A tryptophan sits amid the surface that this binder covers on a bacterial nuclease, with a phenylalanine and a proline nearby and charged residues all around. The binder is an 81-residue miniprotein that lays two helices across the site. Nothing here has been made or tested in a lab: the structures and the effects on binding are all predictions.

The target sequence is: MRLFMMILLVALLPQTAHAAWYIYCRNDRIVIDMRPLSQMKSGRDDSTICIIGPNFEFGPDARDWVEKNLRKKEGDSCSCR

The starting binder is: DRERLREFLRKVRDMIEMYQKRARENQQLLQQYQQELQQSSSSEELQSLQQELQQYQQYMQQNMQLMKQQYLRYIRRYLQQ

Predicted complex (target, then binder):
């Protein structure tokens, strides 16, 4: 009974935000972060930023994508152009 | 088998590293907000900064909880195979 109620409660949680890891180029450096673009562009930081890869559910998959597809690591140079 | 375990442990280590990096960056940003609060001379600016700081602290706690849930979900998937 308790296990079924816990499963039911989890299923009723709002699925408002998919937690995702994003791959950005910020100020000419590769950044992997959970923050969506709107939060990366908060009014406190006037960075040049763009998305340069797909989203991933797990952070290490985003890191692996950068290494395999761009042959680079987080912190390496990039461009938004 | 041994190769599957090695890959699992690598991804777990990577998740922990990315989690710790995010926590350090959040702490640095909080310190920036606190410095700006101390330097502000306008009561209107102080109230706005305090509300922004409070909202960011709540968002940061929610994100750290989501990262913890992703970590536990990843472990569960491995153990259920």
């Amino acid at each position: 009974m308790r296990l079924f109620m816990m499963i039911l409660l989890v299923a009723l949680l709002p699925q408002t935000a998919h937690a995702a890891w994003y791959i950005y180029c910020r100020n000419d450096r590769i950044v992997i972060d959970m923050r969506p673009l709107s939060q990366m562009k908060s009014g406190r930081d006037d960075s040049t930023i763009c998305i340069i890869g797909p989203n991933f559910e797990f952070g290490p998959d985003a890191r692996d994508w950068v290494e395999k597809n761009l042959r680079k690591k987080e912190g390496d140079s990039c461009s938004c152009r | 088998d041994r190769e599957r375990l090695r890959e699992f442990l690598r991804k777990v280590r990577d998740m922990i590293e990315m989690y710790q990096k995010r926590a350090r960056e959040n702490q640095q940003l909080l310190q920036q907000y606190q410095q700006e609060l101390q330097q502000s001379s306008s009561s209107e600016e102080l109230q706005s900064l305090q509300q922004e700081l409070q909202q960011y602290q709540q968002y940061m706690q929610q994100n750290m909880q989501l990262m913890k849930q992703q970590y536990l979900r990843y472990i569960r998937r491995y153990l259920q195979q």

Each trial makes one swap in the running best, which at first is the starting binder.

What happens when an aromatic residue on helix 2 becomes a branched one? With Y74I, predicted binding is weaker. The binder's tyrosine rests against the target's F58, whereas the isoleucine variant cannot be placed reliably on the target. Losing the contact between rings is a plausible cause, though there is no dependable structure to confirm it.

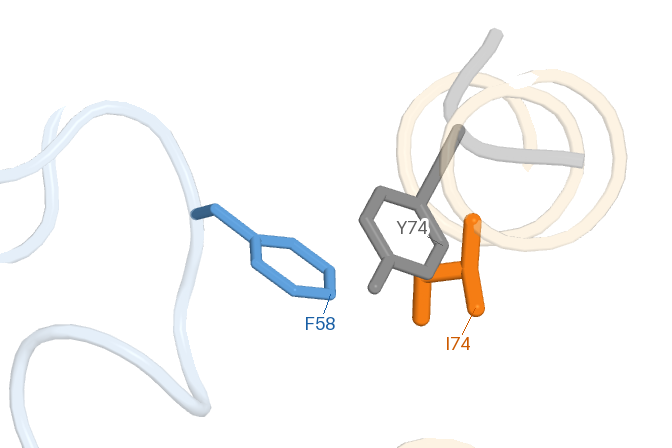
Y74I beside the target's F58, with the old side chain in gray, the new one in orange and the target in blue. Dashes in these pictures mark polar contacts in a single prediction; the discussion ignores those that don't recur across predictions.

Does the length of the acid at binder position 52 matter? E52D is predicted to be harmless, and the running best stays as it is. Glutamate lies against the target's R44 and forms a salt bridge with it. Aspartate, one carbon shorter, gives up the packing but keeps the charge pair, which seems to be enough.

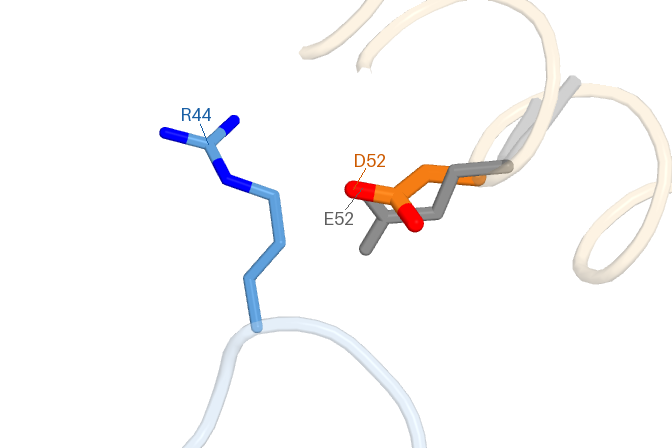
E52D and the target's R44, with the old binder laid onto the new pose.

How does a tyrosine fare in place of an arginine on helix 1? R10Y is predicted to bind more weakly. The arginine forms a salt bridge with the target's D64, which a neutral tyrosine cannot do. The variant has no trustworthy pose, so blaming the lost charge is an inference.

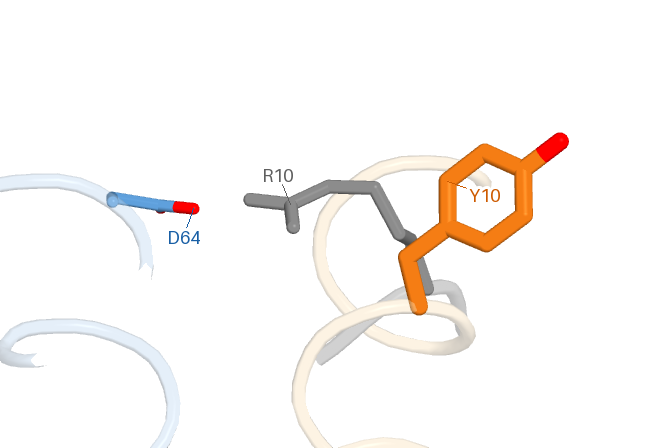
R10Y and the target's D64, with the variant laid onto the earlier design's pose.

What about a larger ring at binder position 74? Y74W leaves predicted affinity about the same and is not kept. Tryptophan leans on the target's F58 as tyrosine does, while the binder's K11 gains a contact with that ring and its Q70 loses one. Together with the isoleucine result, this suggests a preference for an aromatic side chain here.

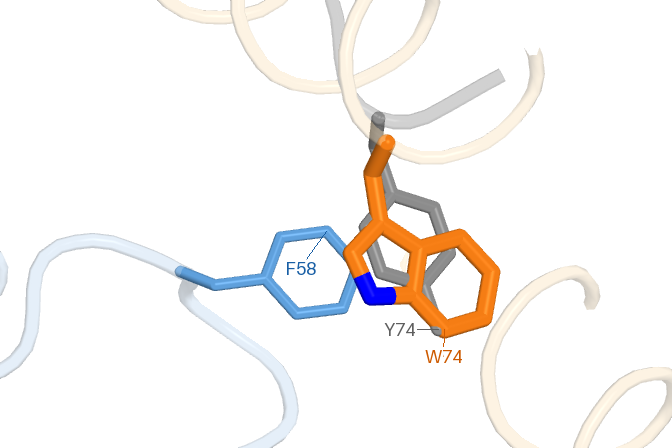
Y74W next to the target's F58.

What if a small acid replaces the tyrosine midway along helix 2? With Y59D, predicted affinity rises sharply, and this becomes the running best. Tyrosine lies against the target's R35, while aspartate touches its Q39 instead. Contacts also appear along the helix: the binder's N63 hydrogen-bonds to Q39, and its E52 and Q70 meet the target's G43 and W21, respectively. The smaller side chain may let the helix settle better, and its charge may suit the nearby arginine.

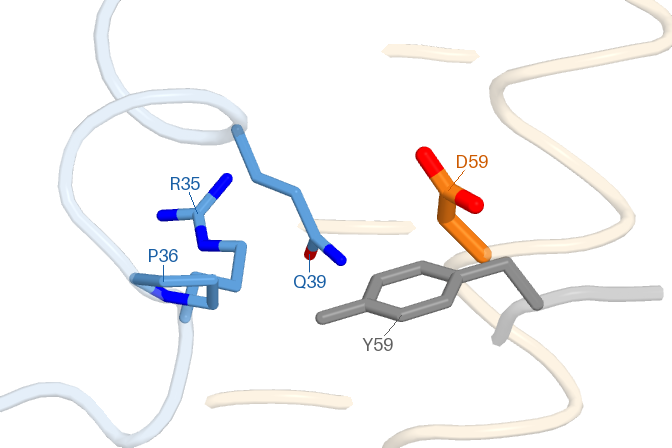
Y59D with the target's R35, P36 and Q39.

Does binder position 77 need its charge? R77M makes little difference to predicted binding, so arginine stays. Methionine keeps the contact with the target's F58 but drops the salt bridge to its E57, and the binder's E52 slips off the target's G43. This salt bridge appears to contribute little.

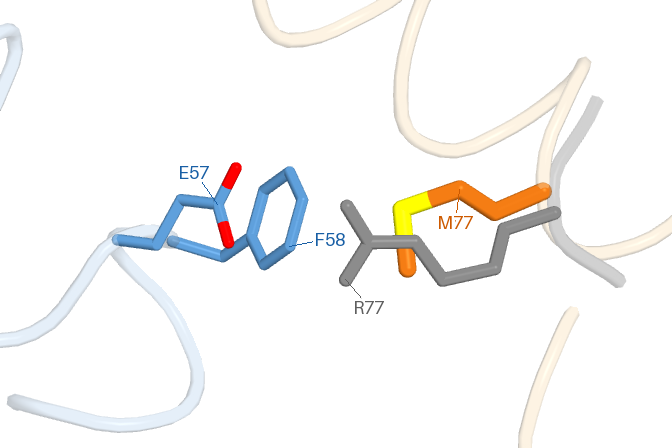
R77M beside the target's E57 and F58.

What comes of shortening an acid on helix 1? Predicted affinity holds steady with E36D, which is not carried forward. Either acid pairs with the target's R44, so the charge seems to be within reach at both lengths. The binder's Q70 loses its packing against the target's W21 and F58, at no evident cost.

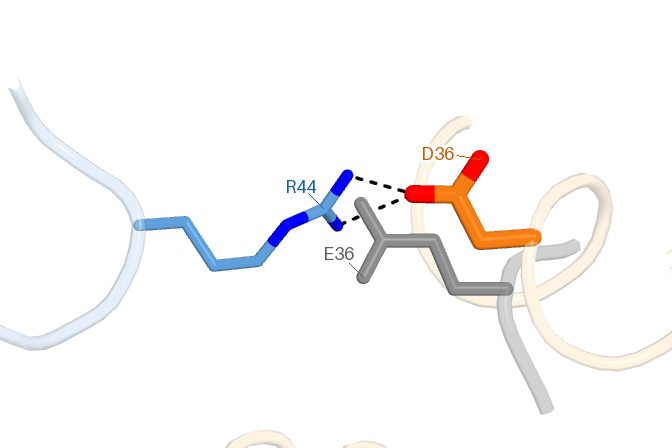
E36D and the target's R44.

What if a whole side chain is removed from helix 2? Y56G is predicted to be harmless, and the running best is unchanged. Neither residue makes a lasting contact with the target, which probably explains the tolerance, although glycine generally makes a helix less stable.

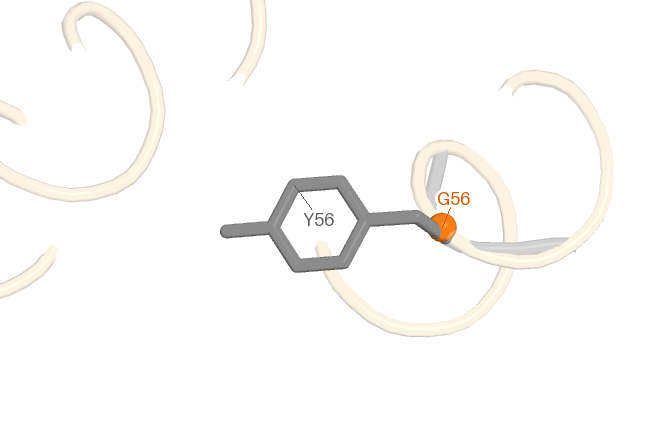
Y56G, with the old binder laid onto the new pose and no target residue close enough to draw.

How does valine compare with lysine at binder position 11? K11V is predicted to bind far more weakly and is set aside. Lysine does two jobs, resting its carbon chain on the target's P60 and pairing its charged tip with the target's D61. Valine keeps only the proline contact. The binder's E52 and Q70 also lose their packing on the target's G43 and W21, so the salt bridge may help to position the whole binder.

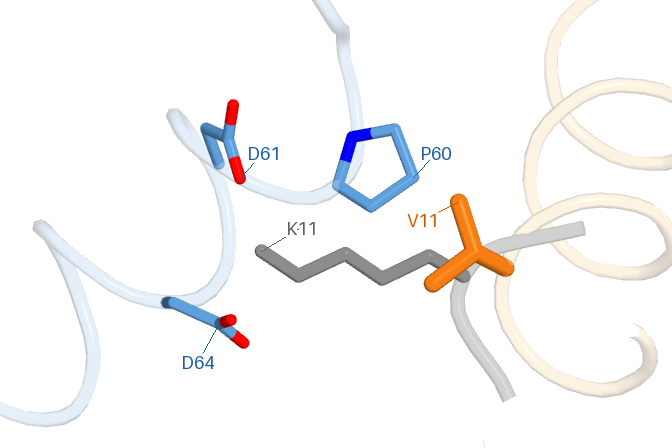
K11V with the target's P60, D61 and D64.

What does an acid do in place of the amide facing the target's tryptophan? Q70E is predicted to be helpful and joins the running best. Both residues hydrogen-bond to the target's W21 and nestle against W21 and F58, but the hydrogen bond to the target's backbone moves from E57 to G59. A carboxylate is a strong acceptor and may suit the NH groups here better. The gain comes even though the binder's M67 loses touch with W21.

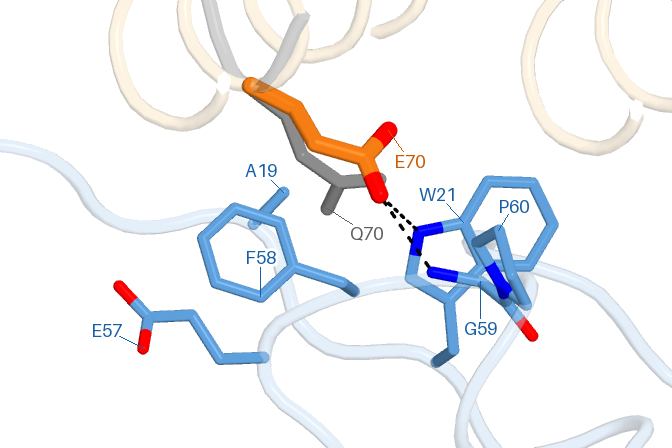
Q70E among the target's W21, E57, F58 and G59, with the old binder laid onto the new pose.

Does the size of the hydrophobic residue at binder position 72 count? Predicted binding hardly moves with L72V, and leucine stays. Neither side chain holds a steady contact with the target, so the swap has little at the interface to alter.

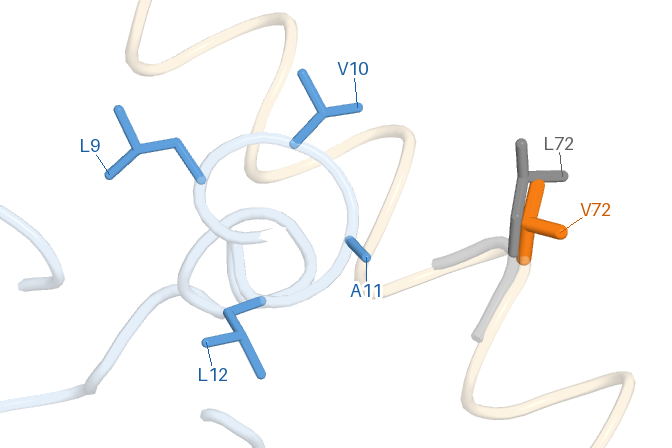
L72V with the target's L9, V10, A11 and L12.

What about moving the branch point of a leucine on helix 2? L49I is predicted to be neutral and is not kept. Leucine and isoleucine both only graze the target's R44, probably too lightly for their shapes to matter.

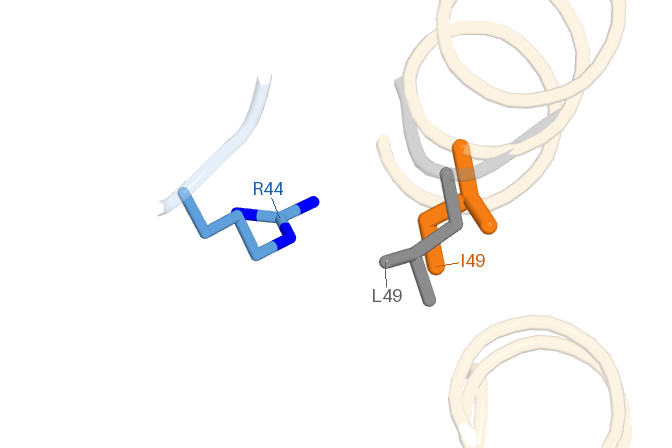
L49I near the target's R44.

What happens when a leucine on helix 1 turns polar? With L29Q, predicted binding is stronger, and the variant becomes the running best. Leucine just brushes the target's R44, glutamine has no stable partner, and the binder's Y33 stops packing on R44. These contacts do not explain the gain.

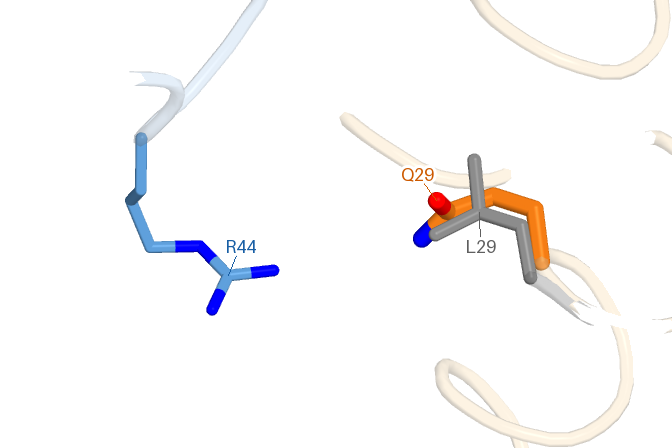
L29Q and the target's R44.

How does a neutral amide compare with arginine at binder position 22? R22Q is predicted to be harmful, so arginine remains. It forms a salt bridge with the target's D33 and lies along the target's R35, despite their like charges. Glutamine offers D33 only a hydrogen bond. A new salt bridge from the binder's E25 to R35 apparently fails to make up the difference.

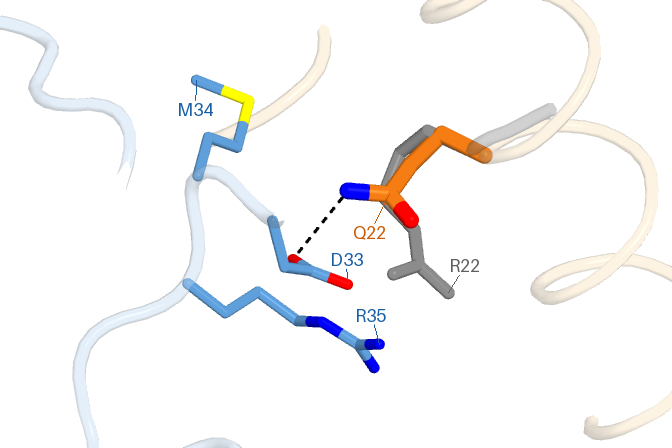
R22Q with the target's D33, M34 and R35.

What if a ring replaces the methionine in the middle of the interface? Predicted affinity falls steeply with M18F, and the swap is dropped. Methionine fits among the target's W21, I32, G59, P60 and R63. Phenylalanine loses I32 and R63, and the binder's E70 loses its hydrogen bond to the G59 backbone. A flexible chain can probably follow the shape of this hollow in a way that a rigid ring cannot.

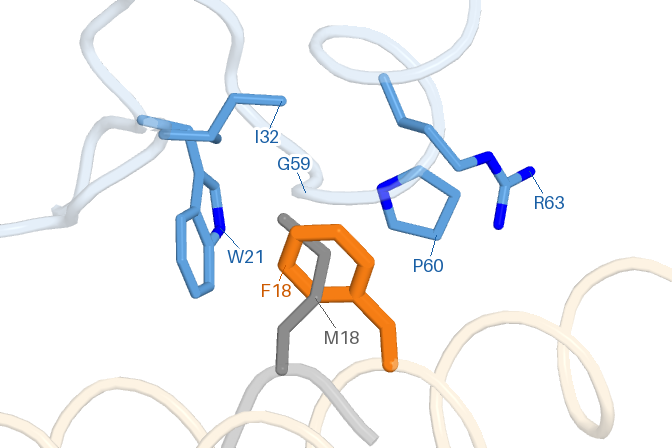
M18F amid the target's W21, I32, G59, P60 and R63.

How much rides on the arginine at binder position 73? R73N is predicted to bind about as well, leaving the running best in place. Arginine touches the target's H18 and pairs with its E57, while asparagine merely skims H18. As at position 77, a salt bridge to E57 looks dispensable, although the two arginines are never removed together.

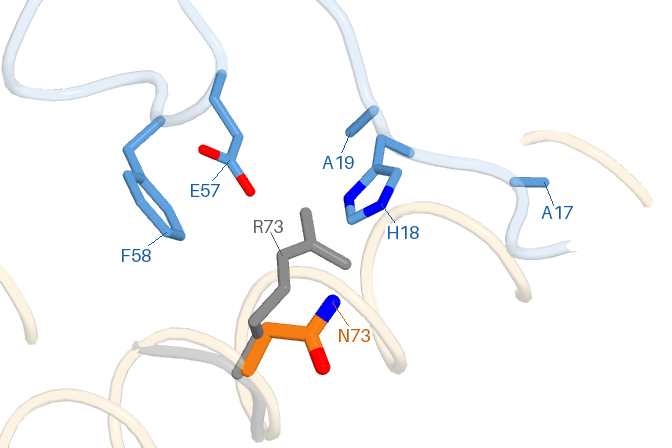
R73N near the target's H18, E57 and F58.

What does tyrosine do at binder position 59 now that other residues have changed? D59Y makes predicted binding weaker, so aspartate stays. The contact shifts from the target's Q39 back to its R35. On the binder's other helix, M18, Y19 and R22 lose their packing on the target's I32, W21 and R35, respectively, though R22 gains a hydrogen bond to the I32 backbone. Again, the bulky ring seems to disturb the fit beyond its own position.

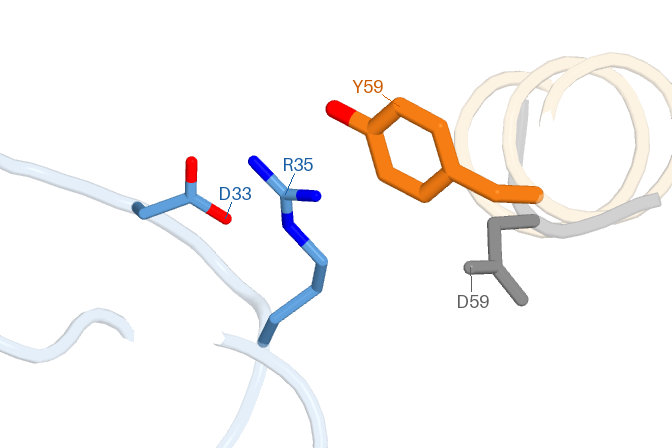
D59Y with the target's D33 and R35, the old binder laid onto the new pose.

The best design overall carries Y59D, Q70E and L29Q, and is predicted to bind far more tightly than the start. Its sequence is: DRERLREFLRKVRDMIEMYQKRARENQQQLQQYQQELQQSSSSEELQSLQQELQQYQQDMQQNMQLMKQEYLRYIRRYLQQ

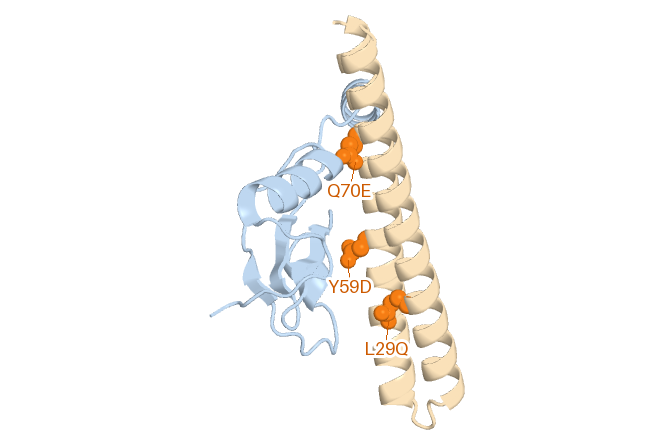
The whole final complex, with the target in pale blue, the binder in pale orange and the side chains that differ from the start as orange spheres.

For this target, the predictions favor a binder that fits closely around the target's W21, F58 and P60. On the binder, that means a flexible methionine at 18, a glutamate at 70 to accept hydrogen bonds, and an aromatic ring at 74. Around that center, they favor the binder's positively charged R10, K11 and R22 opposite the target's D64, D61 and D33. They also prefer a small acid at binder position 59 and, for less clear reasons, glutamine over leucine at 29.

There is latitude in the length of the binder's acids at 36 and 52, in either one of its arginines at 73 and 77, and at 49, 56 and 72, which have little contact with the target. The things to avoid, by these predictions, are a bulky ring at 18 or 59, isoleucine in place of the ring at 74, and the loss of positive charge at 10, 11 or 22.